Editing a minibinder against a Bordetella DUF306 domain-containing protein

Target sequence: MFFSRTRRLACVFAAVAALSACARPLQPDLAQARYQPAYASDFLAQTNWVLARWSRPGGTLRPIPRNDGRERPITISFVHEGMQLRVAGYAGCNTYSSTYTVANGDLIVTAAPVATRMACQRPELNQLEQDFLASLTRIRGTSVDNAGNPRRLSLSLDNGDVLDFARADMGH

Starting binder, 67 residues: QENLSDEEYFEEMLRFMEQYNRLREEYHKNGPSEEAIREFYELLEEYRDKLGDGFIEYMEEMFFKSQ

Computed backbone of the complex, before any changes:
Amino acid sequence: MFFSRTRRLACVFAAVAALSACARPLQPDLAQARYQPAYASDFLAQTNWVLARWSRPGGTLRPIPRNDGRERPITISFVHEGMQLRVAGYAGCNTYSSTYTVANGDLIVTAAPVATRMACQRPELNQLEQDFLASLTRIRGTSVDNAGNPRRLSLSLDNGDVLDFARADMGH
Amino acid sequence: QENLSDEEYFEEMLRFMEQYNRLREEYHKNGPSEEAIREFYELLEEYRDKLGDGFIEYMEEMFFKSQ
């Protein structure tokens, strides 16, 4: 009797085993879901980040607020509020917030960000803020240096730009 | 020296944030001490010219806020 035919015969002979064979992929998934820890696979939860670098395709860097402007850094924070997953931060002139999820290791911002509406004193900051806020719904890829304790976060955009963030352990 | 290239700025920010995060964890775990506060302000001044007043003042404000 061939190895594969012995296995099939056992399933057929035991009608429950045949149903078990059809259900086995579902049963392990269901059982695994029941016994998994309550924590989400959201490796971003309760983390805070400062934007450190904005790269264009080919590696050319876009200027971001730095020492000459006395500007606050652009930031992104991921906060669990009950069952709601919120993303929030500072976009250059204004604070913003939205909702997010993590699917298959990728950050997805699930709504267009809502921001306060202060005008920037410097025109270039207005454009940077607009581009940053627009980028949040254009994320195609998410990368961290260490999923267990992420210290660096990279967001790849649909236009080939990359946003690099540094972990910032700060208060709320 | 405030005129770091963009790549130099990125690397200095990573070095700063690593030290900042470590000091903040120790400060909030062990409670305030004069030595911890001194080490923190020494770190801020070391990086002020490299990272800018706005960034440093923001990180100073955030350091003392609790979770």
């Amino acid at each position: 009797m061939f190895f594969s035919r012995t296995r099939r015969l056992a399933c057929v002979f035991a009608a429950v085993a045949a149903l078990s064979a059809c259900a086995r992929p579902l049963q392990p998934d269901l059982a695994q879901a029941r016994y998994q820890p309550a924590y989400a696979s959201d490796f971003l939860a309760q983390t805070n980040w400062v934007l450190a670098r904005w790269s264009r395709p080919g590696g050319t860097l876009r200027p971001i607020p730095r020492n000459d402007g006395r500007e606050r850094p652009i930031t992104i924070s991921f906060v669990h509020e009950g069952m709601q997953l919120r993303v929030a931060g500072y976009a250059g002139c204004n604070t913003y917030s939205s909702t997010y999820t993590v699917a298959n290791g990728d950050l997805i911002v699930t709504a267009a960000p809502v921001a306060t509406r202060m005008a920037c004193q410097r025109p270039e900051l207005n454009q940077l803020e607009q581009d940053f806020l627009a980028s949040l719904t254009r994320i195609r890829g998410t990368s961290v240096d260490n999923a267990g304790n992420p210290r660096r976060l990279s967001l790849s955009l649909d236009n080939g730009d990359v946003l690099d963030f540094a972990r910032a352990d700060m208060g709320h | 020296q405030e005129n770091l290239s963009d790549e130099e700025y990125f690397e200095e920010m990573l070095r700063f944030m690593e030290q900042y995060n470590r000091l903040r964890e120790e400060y909030h775990k062990n409670g305030p001490s004069e030595e911890a506060i001194r080490e923190f302000y020494e770190l801020l001044e070391e990086y002020r010219d490299k990272l800018g007043d706005g960034f440093i003042e923001y990180m100073e404000e955030m350091f003392f806020k609790s979770q």

The target site combines strands carrying V50, A52 and A166 with neighbouring loops, and is rich in arginines, including R53, R66 and R151. The binder lays helix 1 across the strands, while helix 3 meets target P73 and M170. All structures and outcomes here are computed predictions, plausible but unverified by experiment. Each round edits the running best, initially the starting binder.

Round 1. Is the D6→E variant predicted to bind the target worse than the running best?

Result: No, it is predicted to be better, and the edit is kept. In helix 1, either acid rests against target L61 and forms a salt bridge with R66. Glutamate's extra reach may ease that pairing, but the unchanged contacts do not explain the gain.

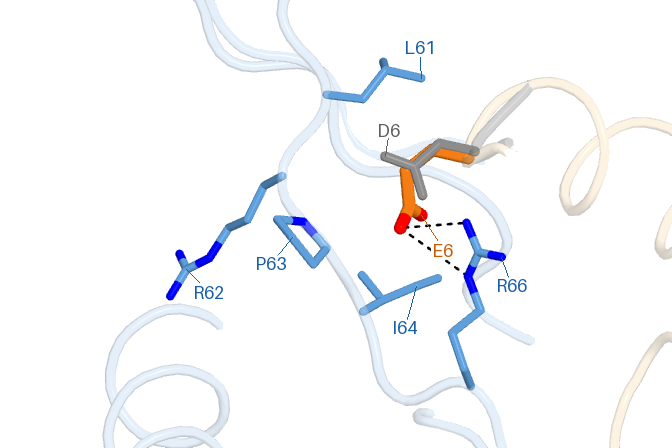
D6→E near target L61 and R66, with the old side chain gray, the new one orange and target residues blue. Each close-up shows one of several predicted models, with close polar atoms joined by dashes; some don't hold up in repeat predictions, and the text doesn't count them.

Round 2. Does Y20→I with L51→Y represent an improvement in predicted binding?

Result: No, a large predicted regression, and both are discarded. Binder position 20, in helix 1, loses a glancing contact with target D169, while Y51, in helix 2, only grazes the target's R66 loop. The binder shifts, and its Y58 and M62 leave target M170. These peripheral edits may disturb how the helices sit together.

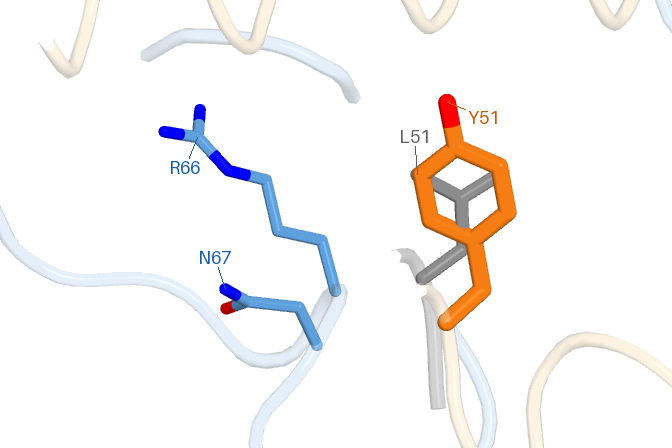
L51→Y beside target R66 and N67.

Round 3. Were the binder to carry N21→R, how would it fare against the target?

Result: Likely worse than the running best, so N21 stays. This helix 1 asparagine hydrogen-bonds to the target backbone at R167 and D169. Arginine gives up both bonds and brings a positive charge near target R151, which probably repels it.

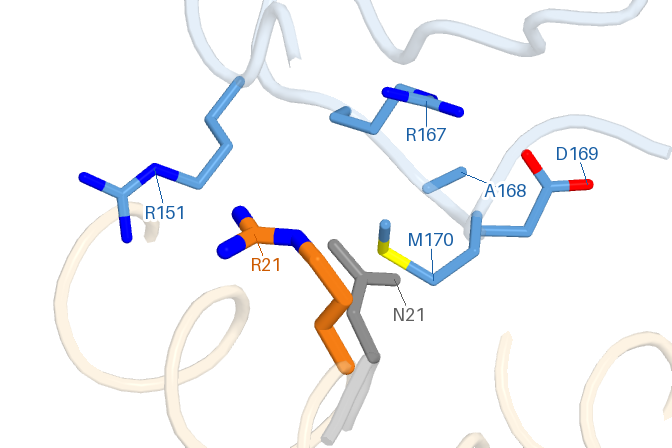
N21→R among target R151, R167, D169 and M170.

Round 4. Does the variant with Q1→M and E18→D gain or lose predicted affinity?

Result: It gains predicted affinity, and both edits carry forward. At the binder's previously unengaged N-terminus, M1 lies against target N67. In helix 1, the shorter D18 turns a marginal contact with target R151 into a salt bridge. Either could account for the gain.

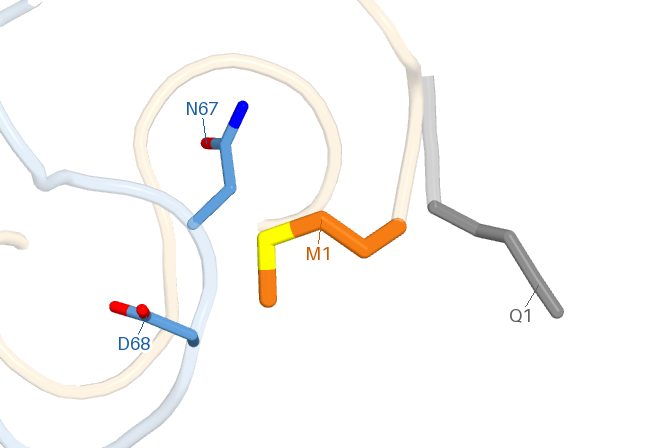
Q1→M beside target N67 and D68.

Round 5. Does modelled binding rise after E7→V?

Result: No, it falls in the model, and E7 stays. Either helix 1 residue only brushes target L61, but binder M1, E6 and M17 lose their respective contacts with target N67, P63 and V50. The local contacts do not explain these wider losses.

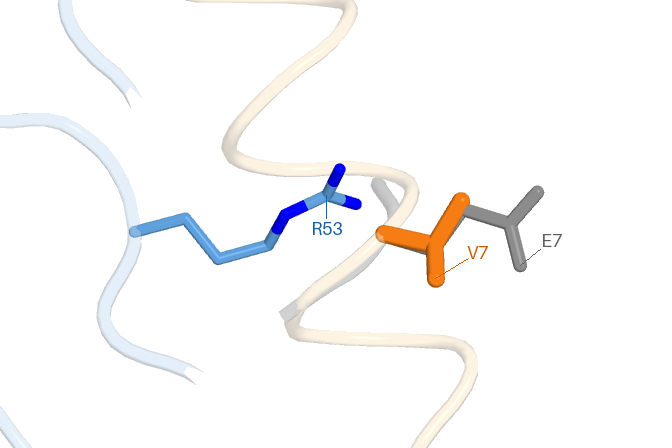
E7→V near target R53, with the old binder laid onto the new pose.

Round 6. What do E7→T and N21→H together do to predicted binding?

Result: Nothing notable; predicted binding holds steady, and neither is kept. Binder T7 remains peripheral. H21 keeps the hydrogen bond to target R167's backbone but loses the one to D169. New links, from binder Y20 to target A168 and binder D53 to target R70, may compensate.

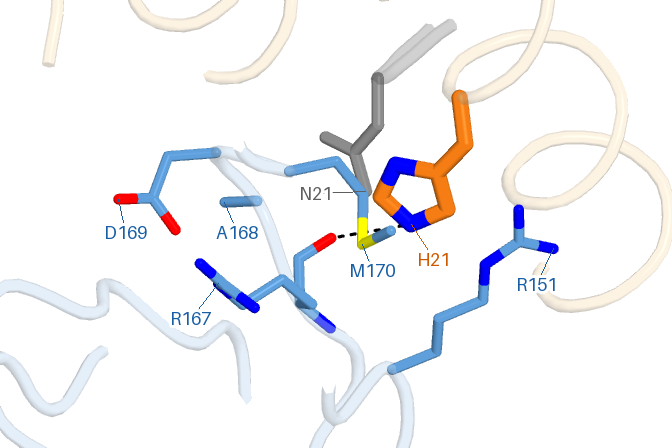
N21→H among target R151, R167, D169 and M170.

Round 7. Is the variant with E2→S and Y9→E expected to bind worse than the running best?

Result: Yes, it is predicted to be worse, and both are dropped. Binder loop position 2 makes no lasting contact either way. In helix 1, E9 trades ring packing against target R66 for a salt bridge to it and a hydrogen bond to N67, while binder L4 loses its backbone bond to R66. A broad ring may suit this arginine better than another charge.

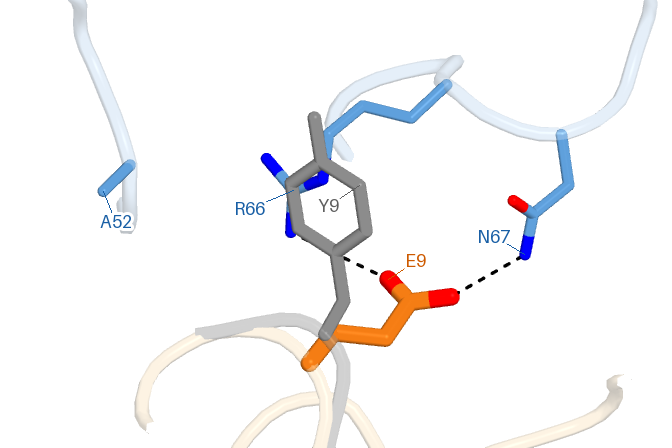
Y9→E near target A52, R66 and N67.

Round 8. Does F10→Y with E25→R represent an improvement in computed binding?

Result: Yes, a computed improvement, and both helix 1 edits are adopted. Y10 preserves the ring's contacts with target A52, R53 and D164. R25 forms a salt bridge with target D169, which glutamate's charge would not allow, and binder N21 now touches target A168. The bridge is a plausible cause, though neither edit is tested alone.

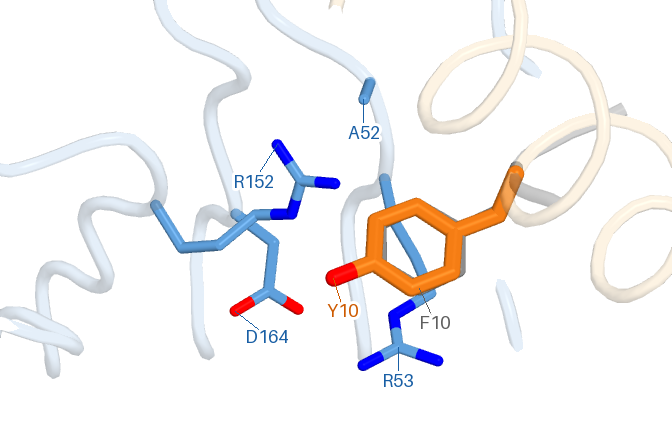
F10→Y among target A52, R53, R152 and D164.

Round 9. Were the binder to carry E6→T, how would it fare?

Result: Likely worse than the running best, so E6 stays. Threonine still touches target L61 and P63 but, being uncharged, loses the salt bridge to R66. Binder Y10 also slips away from target D164. This suggests that position 6 needs its charge as well as its packing.

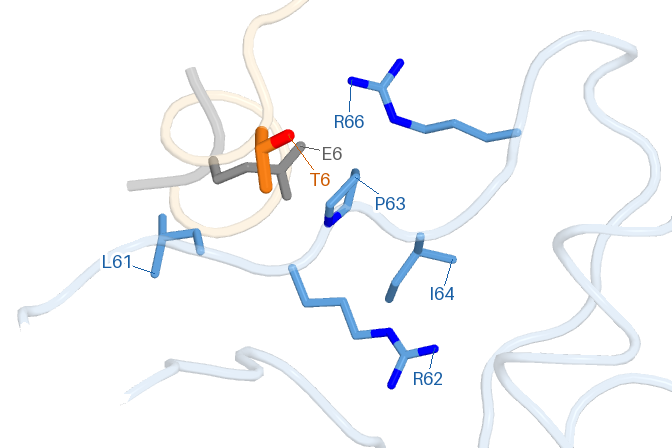
E6→T beside target L61, P63 and R66.

Round 10. Do F55→L and M62→V together gain or lose predicted affinity?

Result: Neither; predicted affinity is conserved, and the running best stands. In helix 3, L55 still meets target P73 and V62 still meets target M170. Smaller hydrophobic side chains appear sufficient for these contacts.

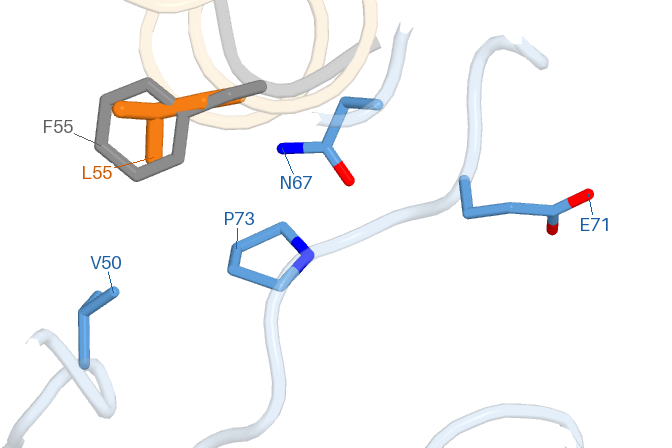
F55→L near target V50, E71 and P73.

Round 11. Does computed binding rise after E57→D?

Result: No, it stays flat in the model, and E57 is retained. The shorter acid in helix 3 loses the salt bridge to target R70. That bridge may be worth little, or a new backbone hydrogen bond from binder S5 to target R66 may offset it.

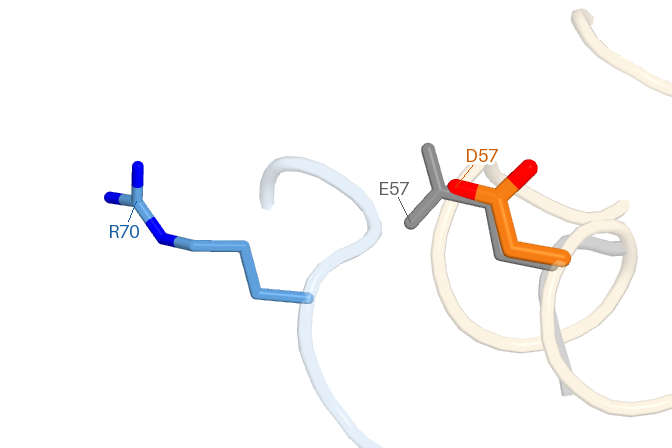
E57→D beside target R70.

Round 12. What do M13→V and M62→V together do to predicted binding?

Result: They strengthen it in the model, and both carry forward. V13, in helix 1, keeps the nonpolar contact with target A52. V62 stays against target M170 and adds a backbone hydrogen bond to G171. Binder E6 also bonds to target I64's backbone, and binder K65 reaches target H172. Smaller side chains may let the binder settle closer, but neither edit is isolated.

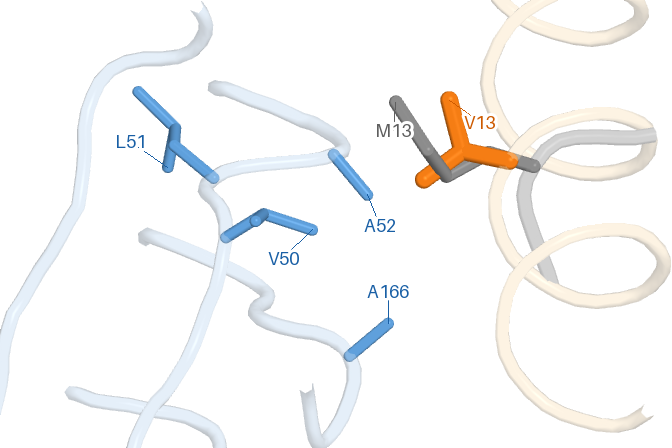
M13→V among target V50, A52 and A166.

Round 13. Is the E6→D variant predicted to bind worse than the running best?

Result: No, it is predicted to be equivalent, and E6 stays. Aspartate loses target P63 and I64 but keeps L61 and the R66 salt bridge. Glutamate's advantage in round 1 thus seems to depend on the surrounding sequence, with charge mattering more than length.

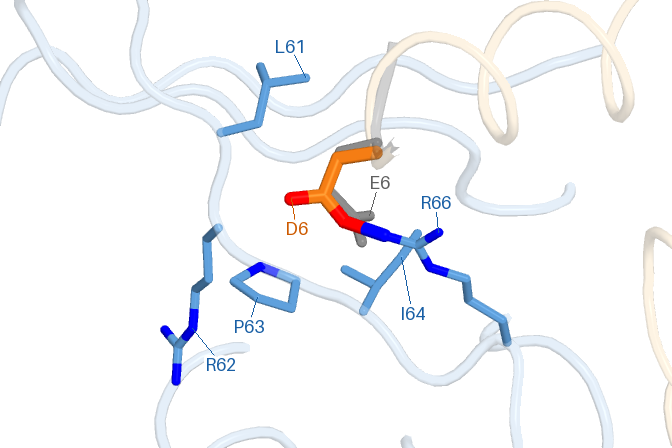
E6→D beside target L61, P63, I64 and R66.

Round 14. Does Y9→F with Y58→F represent an improvement in modelled binding?

Result: No; modelled binding is neither better nor worse, and both tyrosines remain. F9 still lies against target I64 and R66. In helix 3, F58 loses a hydrogen bond to target R72, but keeps its packing and adds target T75. The rings seem to matter more than their hydroxyls.

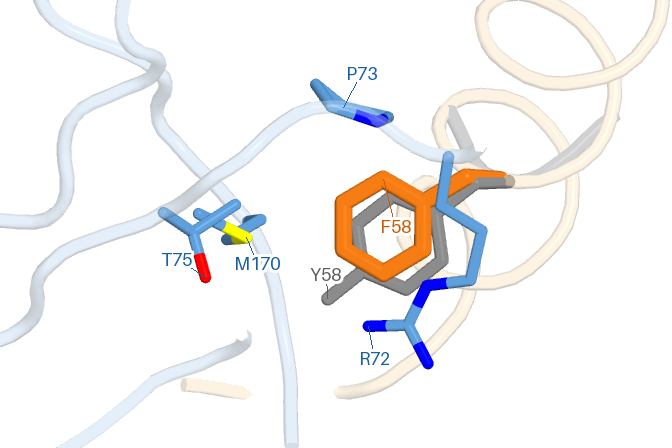
Y58→F among target R72, P73, T75 and M170.

Round 15. Were the binder to carry Y9→D and Y10→E, how would it fare?

Result: Likely far worse than the running best, and both are rejected. D9 and E10 form salt bridges with target R66 and R53 respectively, but ring packing against target I64 and A52 disappears. E10 also approaches the like-charged target D164, and binder E6 loses its bridge to R66. The new ion pairs apparently cannot repay these costs.

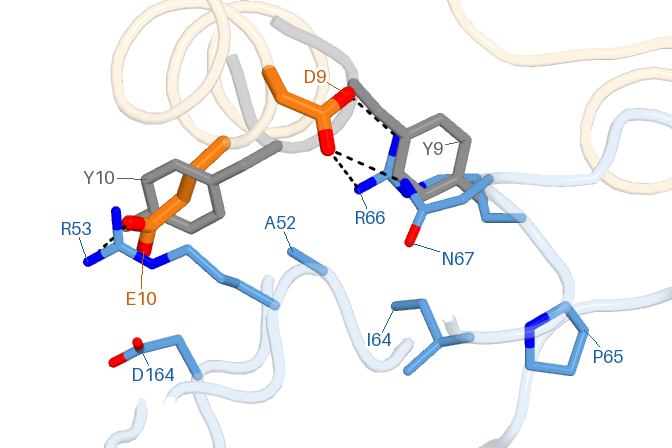
Y9→D and Y10→E near target A52, R53, I64, R66 and D164.

Round 16. Does the variant with E6→S and Y10→D gain or lose predicted affinity?

Result: It loses a great deal of predicted affinity, and neither edit is kept. The model cannot place this binder reliably, so its new contacts are unknown. Removing both the acid that pairs with target R66 and the ring that covers target A52 and R53 probably leaves helix 1 poorly anchored.

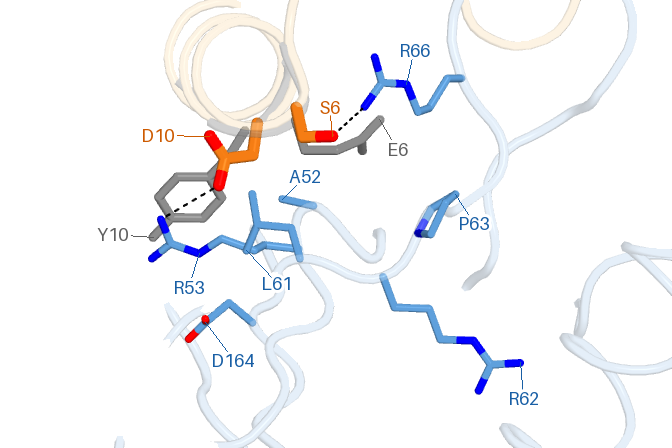
E6→S and Y10→D near target A52, R53, L61, R66 and D164.

The overall best is the round 12 design, predicted to bind far better than the start. It carries Q1→M, D6→E, F10→Y, M13→V, E18→D, E25→R and M62→V.

Final sequence: MENLSEEEYYEEVLRFMDQYNRLRREYHKNGPSEEAIREFYELLEEYRDKLGDGFIEYMEEVFFKSQ

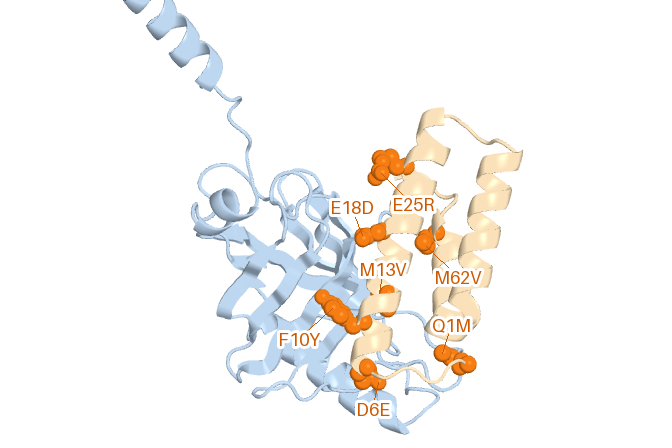
The final complex, with the target pale blue, the binder pale orange and side chains that differ from the start as orange spheres.

Against this target, the predictions favor a helix 1 with an acid at position 6 for target R66, and aromatic rings at 9 and 10 for target I64, R66, A52 and R53. Nonpolar binder residues at 13, 14 and 17 cover the strands, binder D18 pairs with target R151 and R152, and binder N21 and R24 hydrogen-bond to the target backbone. In helix 3, they favor hydrophobic side chains at 55 and 62 and a ring at 58, facing target P73 and M170. Binder M1, Y10, V13, D18, R25 and V62 are supported only as members of pairs, and R25's salt bridge is absent from the final model.

The predictions disfavor threonine at binder position 6, valine at 7, arginine at 21, and I20 combined with Y51. Despite the target's many arginines, they also argue against trading the binder's rings at 9 and 10 for acids.